The starting design is a 63-residue minibinder that lays two helices across a GTP-binding protein from Bifidobacterium.

Target sequence: MFNVDDSELQNSELKKKLADSVAPAPAIFLNAQFESELTELDEADAREMLQDAGLEESGLDQLARVGFDILGLQTFLTAGEKEVRAWQIHKGWTAPQAAGVIHTDFEKGFIKAEVVSYDDFVDANGSMAKIKEEGKLRLEGKDYVMQDGDIVEFKFNVSKA

Starting binder sequence: DFAATFERLMQEAIQRASREVTKRRGELSILEAIILLRRVLKRGFRRAAKRFLNIVFEELRRQ

Backbone model:
Amino acid sequence: MFNVDDSELQNSELKKKLADSVAPAPAIFLNAQFESELTELDEADAREMLQDAGLEESGLDQLARVGFDILGLQTFLTAGEKEVRAWQIHKGWTAPQAAGVIHTDFEKGFIKAEVVSYDDFVDANGSMAKIKEEGKLRLEGKDYVMQDGDIVEFKFNVSKA
Amino acid sequence: DFAATFERLMQEAIQRASREVTKRRGELSILEAIILLRRVLKRGFRRAAKRFLNIVFEELRRQ
């Protein structure tokens, strides 16, 4: 990770030289003062500040994304009438393994997972009927490998736990 | 080790975001709650990344 000023951040040749010096490790460039100011803003103001600086994402957002990639971390979401939660799993985990993060009994009693992507969920305005009608609700078995950001409802046999 | 610290900080950010959104679950539609969760998560990951950097820099300074 490299802390650079705004002019250095726009210097593609300098960034390439620094990235080559640490290869094959990834290089991340950021302005520490700029990043500190971003963390204090709401999402709309932070996005505007990034756009005014000509950036697609903050250096801290890039660090988080790259760290998730290197460590093989991902998330899935569960949403019900009483709670909405996110859960951390490792890349390559199956649906039963993901269910086990919620409770160990859920892995043992796993029957199936009902899965929809975040984008498809939002595109349908959260309507399960529309998601099903469009063929976007997936019924997945125990061999399903979880994808990052899946919105999932697990079905269990609690008597077999 | 820095890998374990990174994973722990991100896990904590996830748990905090989940609690924050769940406190408001009854006030929101399921669509609004999911959108809010995604937004709160992104903010939480950014804060966790800042904490991670601070820990790394303090450890390197102590060397």

The binder's first helix runs from a hydrophobic patch around target F68 along the strand that includes target V84 to Q88. Its second helix returns from target Y118 and F121 toward target L60 and L63. All structures here are modelled, and every verdict on binding is a prediction drawn from the modelled interface, with nothing measured. Replacements are always in the binder, and each mutant is compared with the incumbent, the best design so far.

What do Q11T and R25H do together? Binder Q11 rests on target Q88, while R25 lies along target E81 to E83 and hydrogen-bonds to the G80 backbone. The calculation disfavors the mutant. T11 gains a hydrogen bond to target Q88, but H25 touches only K82, suggesting that histidine is too short to cover this loop as arginine does.

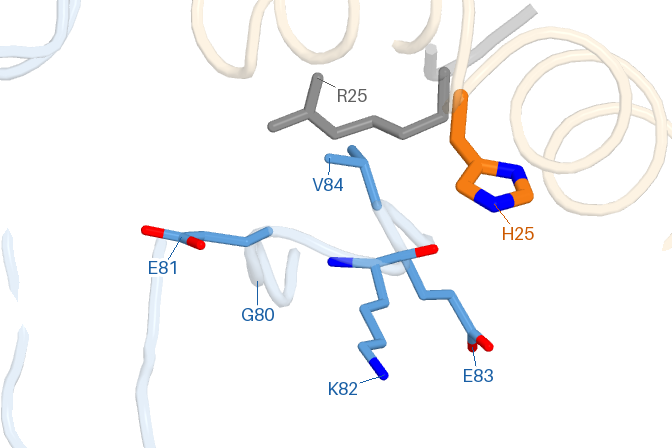
R25H beside target G80 to V84, with the old side chain in gray, the new one in orange and target residues in blue. Throughout, dashed lines are the polar contacts of just the one model drawn; only those that persist from model to model count as bonds in the text.

How about F45R, A49S and I55V? Binder F45 sits against target F68, A49 meets target L60 and L63, and I55 has no lasting partner. The combination is predicted to be neutral, so the incumbent stays. R45 keeps target F68 and hydrogen-bonds to T75, and S49 bonds to the L60 backbone. Binder L41 loses target A86, however, which may offset the new bonds.

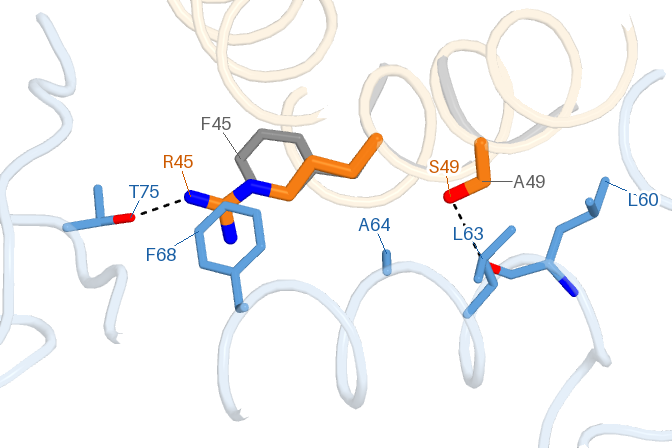
A49S and F45R with target L60, L63, F68 and T75.

What if F45R comes with I14T and I30M? Besides F45 on target F68, this changes I14, against target T75, A86 and Q88, and I30, against target A79 and F121. The result is a predicted gain, and all three carry forward. T14 touches target A86 and W87, M30 adds G80, and R45 again bonds to T75. Binder E7 and Q11 also gain backbone hydrogen bonds with target Q88. The smaller threonine may let the first helix settle onto the strand, though the credit cannot be divided.

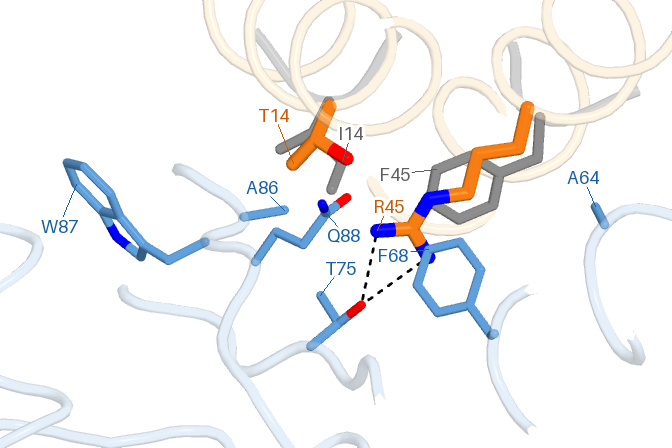
I14T and F45R with target F68, T75 and A86 to Q88.

How do Q11N, I34V and A49S fare? Binder Q11 leans on target Q88, A49 on L60 and L63, and I34 sits among target L77, A79, V84, Y118 and F121. The mutant is predicted to be deleterious. N11 keeps only the backbone bond to target Q88, and V34 reaches only Y118 and F121. S49 makes its backbone bond, but binder R39 loses a salt bridge to target E43. Thinner packing may contribute to the loss.

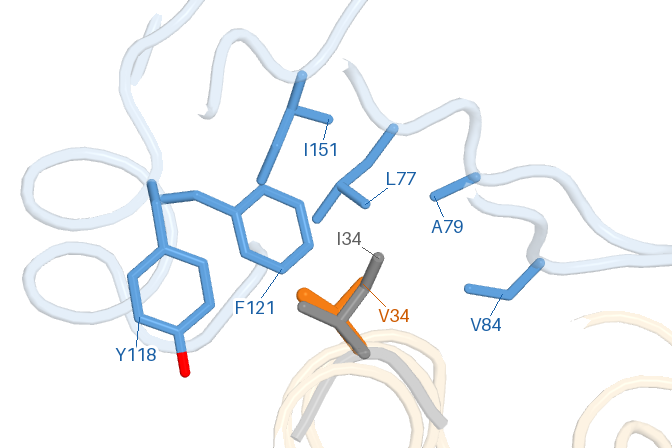
I34V among target L77, A79, V84, Y118, F121 and I151.

And A49S alongside R38M and F52Y? Binder A49 faces target L60 and L63, R38 lies on target L77 and Y118, and F52 grazes L63. This mutant is favored by the calculation and becomes the incumbent. M38 keeps the same partners, S49 bonds to the target L60 backbone, and Y52 stays peripheral. Uncharged methionine plausibly suits a leucine and an aromatic ring better than arginine does, but it is not tested alone.

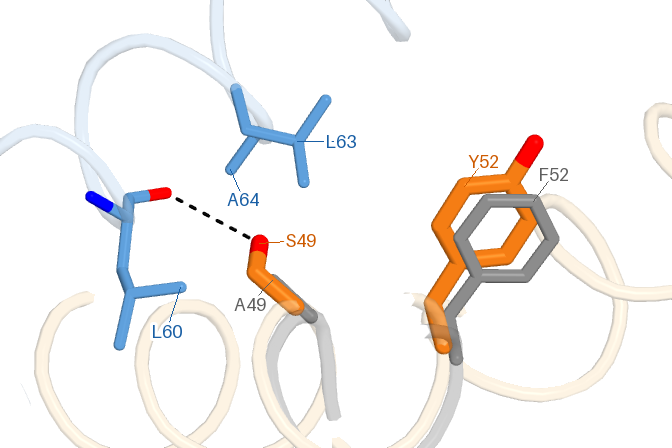
A49S and F52Y near target L60, L63 and A64.

What follows from Q15E and I35K? Binder Q15 has no steady partner, and I35 only brushes target Y118. The calculation sees essentially no change, and neither is kept. K35 reaches target V122 and binder T14 gains a hydrogen bond to target Q88, while E15 stays free. These positions at the rim seem able to tolerate charge.

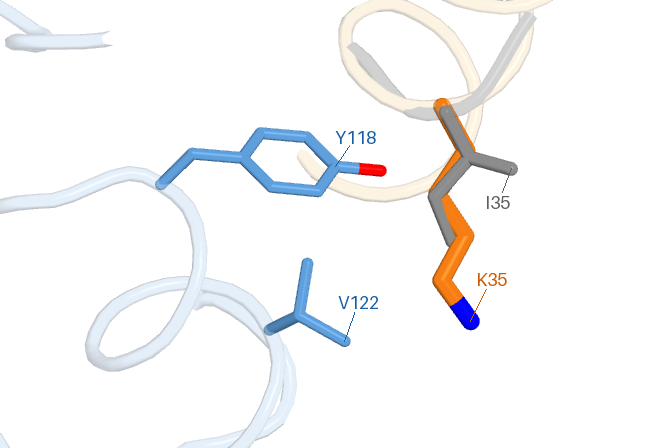
I35K near target Y118 and V122.

What do Q11N and I34V do in this incumbent? Binder Q11 still meets target Q88, and I34 fills the pocket between target V84 and F121, reaching I151. The pair is predicted to be neutral and is set aside. N11 keeps its backbone bond, and V34 again retreats to target Y118 and F121. Since similar lost contacts cost nothing evident here, they cannot fully explain the earlier loss.

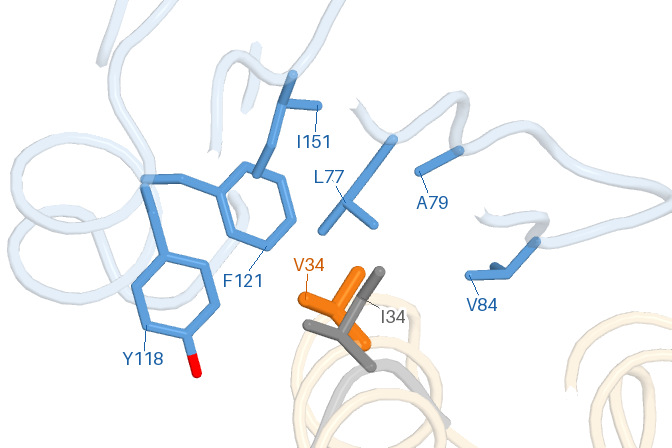
I34V with target L77, A79, V84, Y118, F121 and I151.

What about R25H with Y52F? Binder R25 spans target G80 to V84, while Y52 skims target L63. A large predicted loss follows. H25 bonds to the backbone of target G80 and E81 but leaves V84, as does binder V21, and binder I34 loses target A79. F52 remains marginal. Both histidine mutants fare worse, which suggests that arginine's reach matters, although each carries a second replacement.

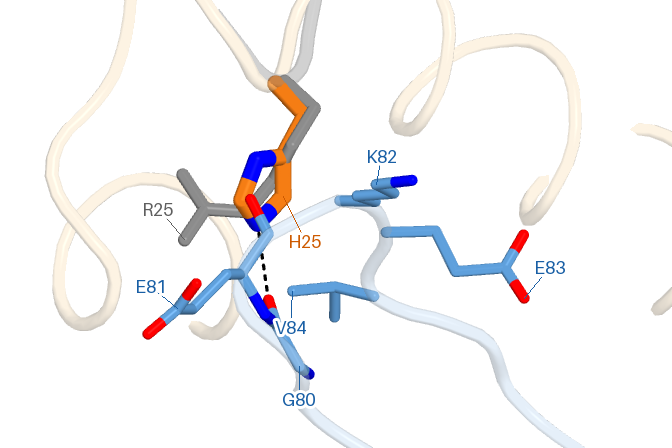
R25H along target G80 to V84.

Where do M30A, L31F and R45Q lead? Binder M30 covers target A79, G80 and F121, L31 meets target F121, V122, N125 and G126, and R45 joins target F68 and T75. The calculation disfavors this set. A30 hardly reaches target F121, F31 loses V122, and Q45 keeps F68 without the T75 bond. Reduced hydrophobic cover and the missing bond are both plausible causes.

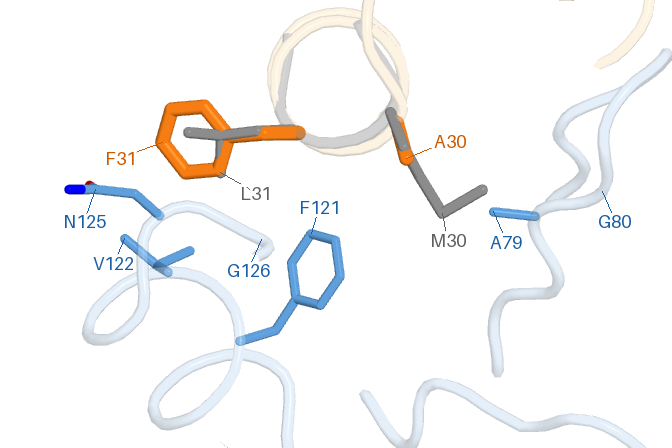
L31F and M30A near target A79, G80, F121, V122, N125 and G126.

How does Q11N fare with N54D and F57A? Binder Q11 touches target Q88, whereas N54 and F57 make no sustained contact. The mutant is predicted to be beneficial, and all three join the incumbent. N11 retains just the backbone bond to target Q88, and D54 and A57 stay clear of the target. The contacts do not explain this gain.

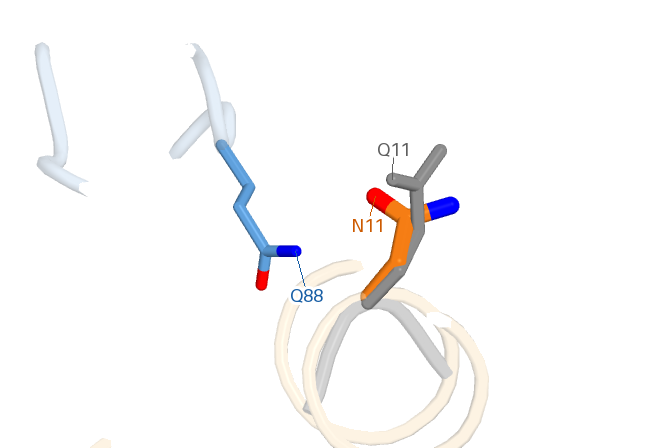
Q11N beside target Q88.

What is the effect of R43A and E59W? Binder R43 lies against target D42 and E43, and E59 has no regular partner. Here the outcome is a predicted gain, and both carry forward. A43 touches only target E43, and W59 finds no steady contact. The reason is unclear, though alanine's preference for helices might help. Evidently an arginine beside acidic residues can be dispensable.

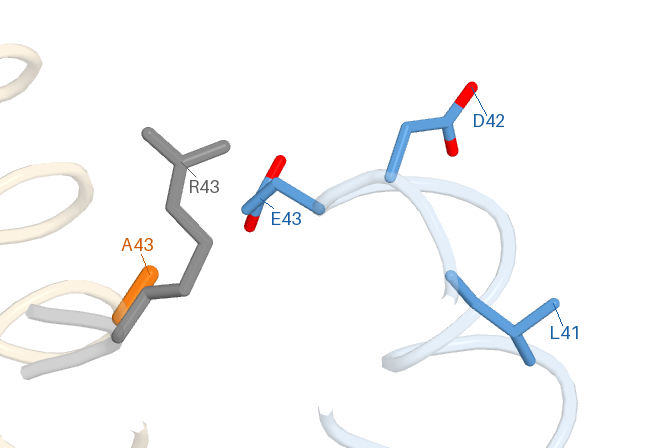
R43A near target L41, D42 and E43.

What happens with T22W, R45W and L53I? Binder T22 touches target E83 and hydrogen-bonds to the V84 backbone, R45 meets F68 and bonds to T75, and L53 rests on target M1 and L63. The calculation strongly disfavors the mutant. Both tryptophans touch the target, but those hydrogen bonds disappear, as does the one from binder R25 to target G80. I53 keeps its partners. The bulky rings probably disrupt a close polar fit.

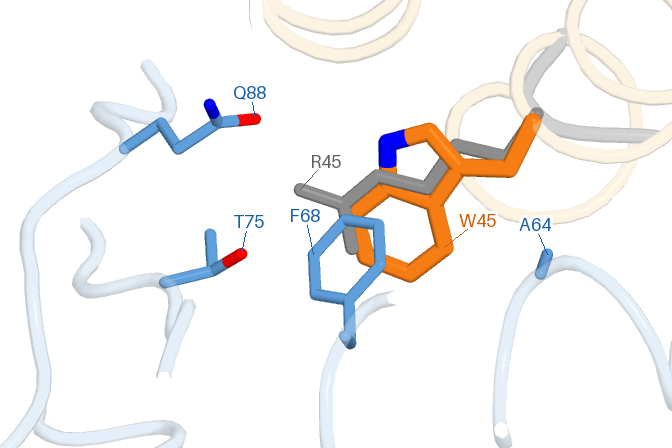
R45W with target A64, F68, T75 and Q88.

How are E7R, I34F and L37R received? Binder E7 contacts target L73 and Q88 and hydrogen-bonds to H90, I34 occupies its pocket, and L37 covers target V84 to A86. They are predicted to be strongly deleterious. R7 loses the bond to target H90, F34 loses Y118, and R37 bonds to the V84 backbone but leaves R85 and A86. A positive charge near target R85 and a ring in a pocket that fits isoleucine may both be awkward.

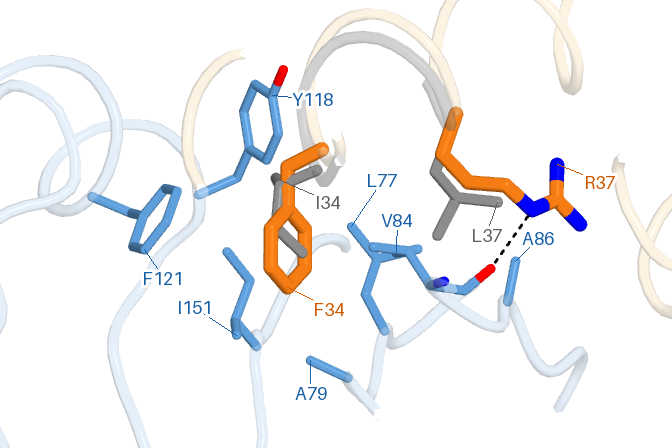
I34F and L37R among target L77, A79, V84, A86, Y118 and F121.

What comes of Q15E, R45E and L53A? Binder Q15 grazes target R85, R45 bridges F68 and T75, and L53 contacts target M1 and L63. The predicted loss is large. E15 has no partner, E45 lacks the bond to target T75, and A53 falls short of L63. Q15E appeared earlier in a neutral mutant, so the shortening at 53 and the charge reversal at 45 are likelier causes.

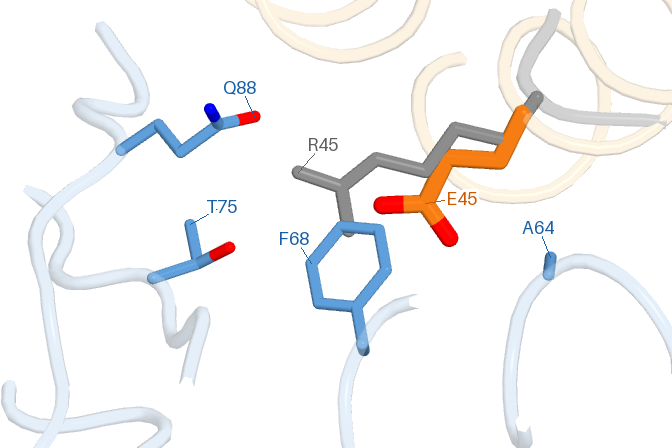
R45E with target A64, F68, T75 and Q88.

What about F6M and S18Y? Binder F6 nestles among target A64, G67, F68, L71 and L73, while S18 touches target R85 and bonds to the A86 backbone. This pair is heavily disfavored by the calculation. M6 retains only target L71. Y18 trades the backbone bond for one to target E83, and binder E7 loses its bonds to target Q88 and H90. The first helix probably needs both the broad ring and the small hydroxyl to sit closely.

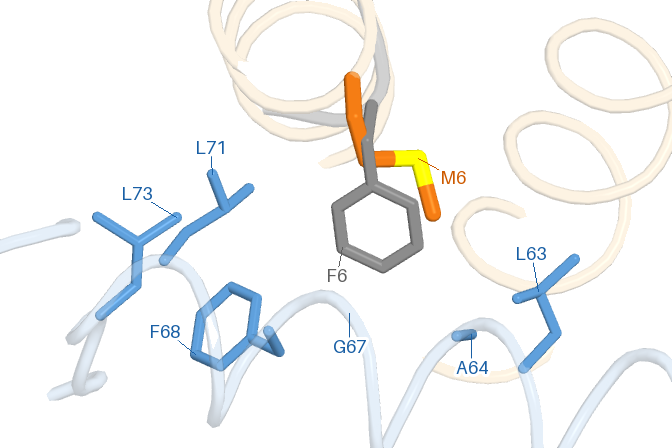
F6M among target A64, G67, F68, L71 and L73.

How do A3F and K42D compare with the incumbent? Binder A3 touches target L71, and K42 lies against target D61. They bring a large predicted loss. F3 gains no partner, and binder F6 loses target L73, perhaps through crowding. D42 has no steady contact, which would fit repulsion from the acidic target D61.

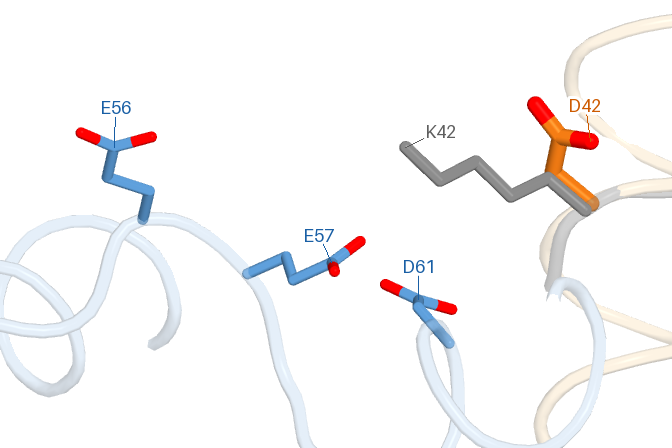
K42D near target E56, E57 and D61.

What do E7Q, L41Y and L53Y bring? Binder E7 bonds to target Q88 and H90, L41 lightly brushes T75 and A86, and L53 meets target M1 and L63. The mutant is predicted to be highly deleterious. Q7 loses the bond to target H90, Y41 gains one to T75, and Y53 exchanges L63 for L30. Binder T14, R25 and M38 also shed contacts, suggesting that the larger rings disturb how the helices sit.

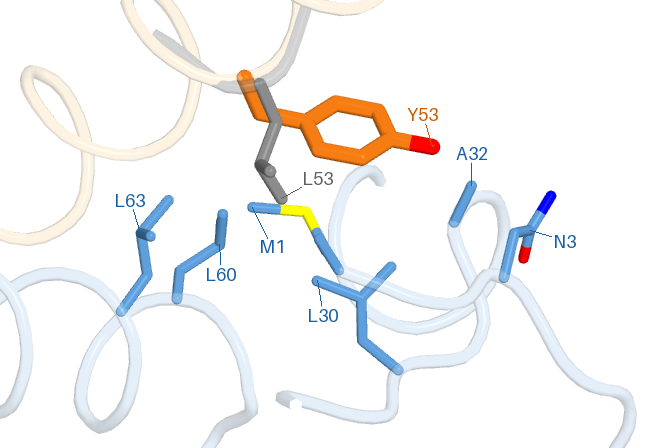
L53Y near target M1, L30, L60 and L63.

And L37K, R46A and K50A? Binder L37 covers target V84 to A86. R46 and K50 both lie on target T39 and L60, and R46 forms a salt bridge with target D61. The calculation disfavors this mutant sharply. No reliable bound arrangement emerges, so new contacts cannot be described. Putting a charge at a hydrophobic contact while removing a salt bridge could plausibly unseat the second helix.

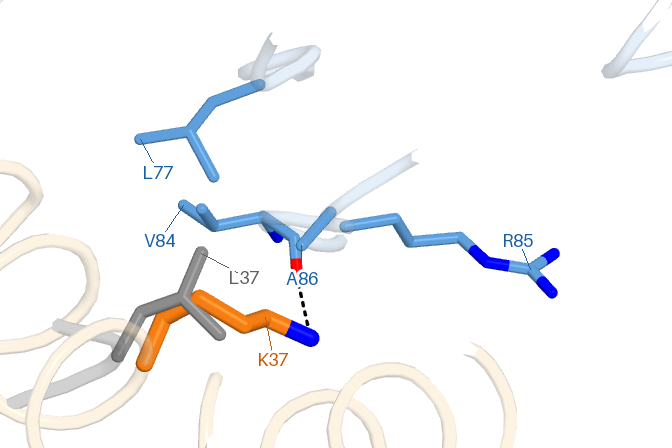
L37K with target L77, V84, R85 and A86.

What results from L31I, A33V and L41V? Binder L31 meets target F121, N125 and G126, A33 touches V84, and L41 skims T75 and A86. The outcome is a predicted loss. I31 adds target V122, V33 keeps V84, and V41 just brushes A86, while binder R25 loses target E83 and V84. All three new side chains branch near the backbone, which helices generally accommodate less well, and this may alter the fit.

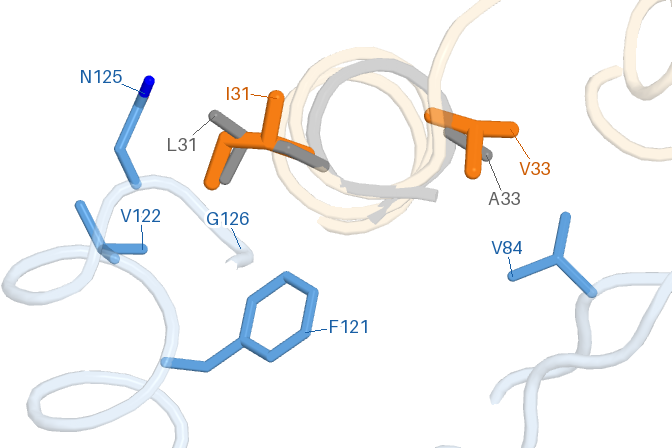
L31I and A33V near target V84, F121, V122, N125 and G126.

The best design overall is the incumbent formed when R43A and E59W are added. It also carries Q11N, I14T, I30M, R38M, F45R, A49S, F52Y, N54D and F57A. The calculation favors it strongly over the start and models its interface with confidence.

Final binder sequence: DFAATFERLMNEATQRASREVTKRRGELSMLEAIILLMRVLKAGRRRASKRYLDIVAEWLRRQ

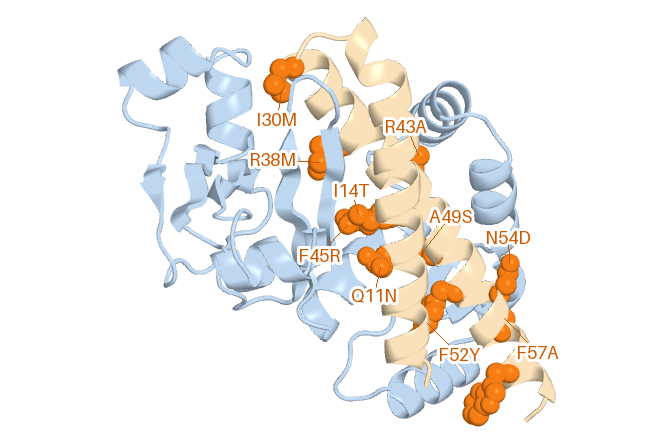
The final complex, with the target in pale blue, the binder in pale orange and side chains that differ from the start as orange spheres.

What does this target want from a binder? Because replacements always come in groups, the advice for each position is an inference. The predictions favor hydrophobic cover from binder F6 near target F68, from M30, I34, L37 and M38 across the surface between target V84 and F121, and from L53 at target L63. Along the target's strand and loop, they favor small polar residues at binder positions 14, 18 and 22, with long R25 reaching target G80 and E7 bonding to target H90. On the second helix, they favor R45 bonding to target T75, S49 at the target L60 backbone, and basic K42 and R46 near target D61.

The predictions weigh against large rings at binder positions 3, 18, 22, 34, 41 and 53, positive charge at 37, acids at 42 and 45, and shorter side chains at 25, 30 and 53. They favor preserving the fit of both helices, since a new hydrogen bond often fails to make up for contacts lost around it.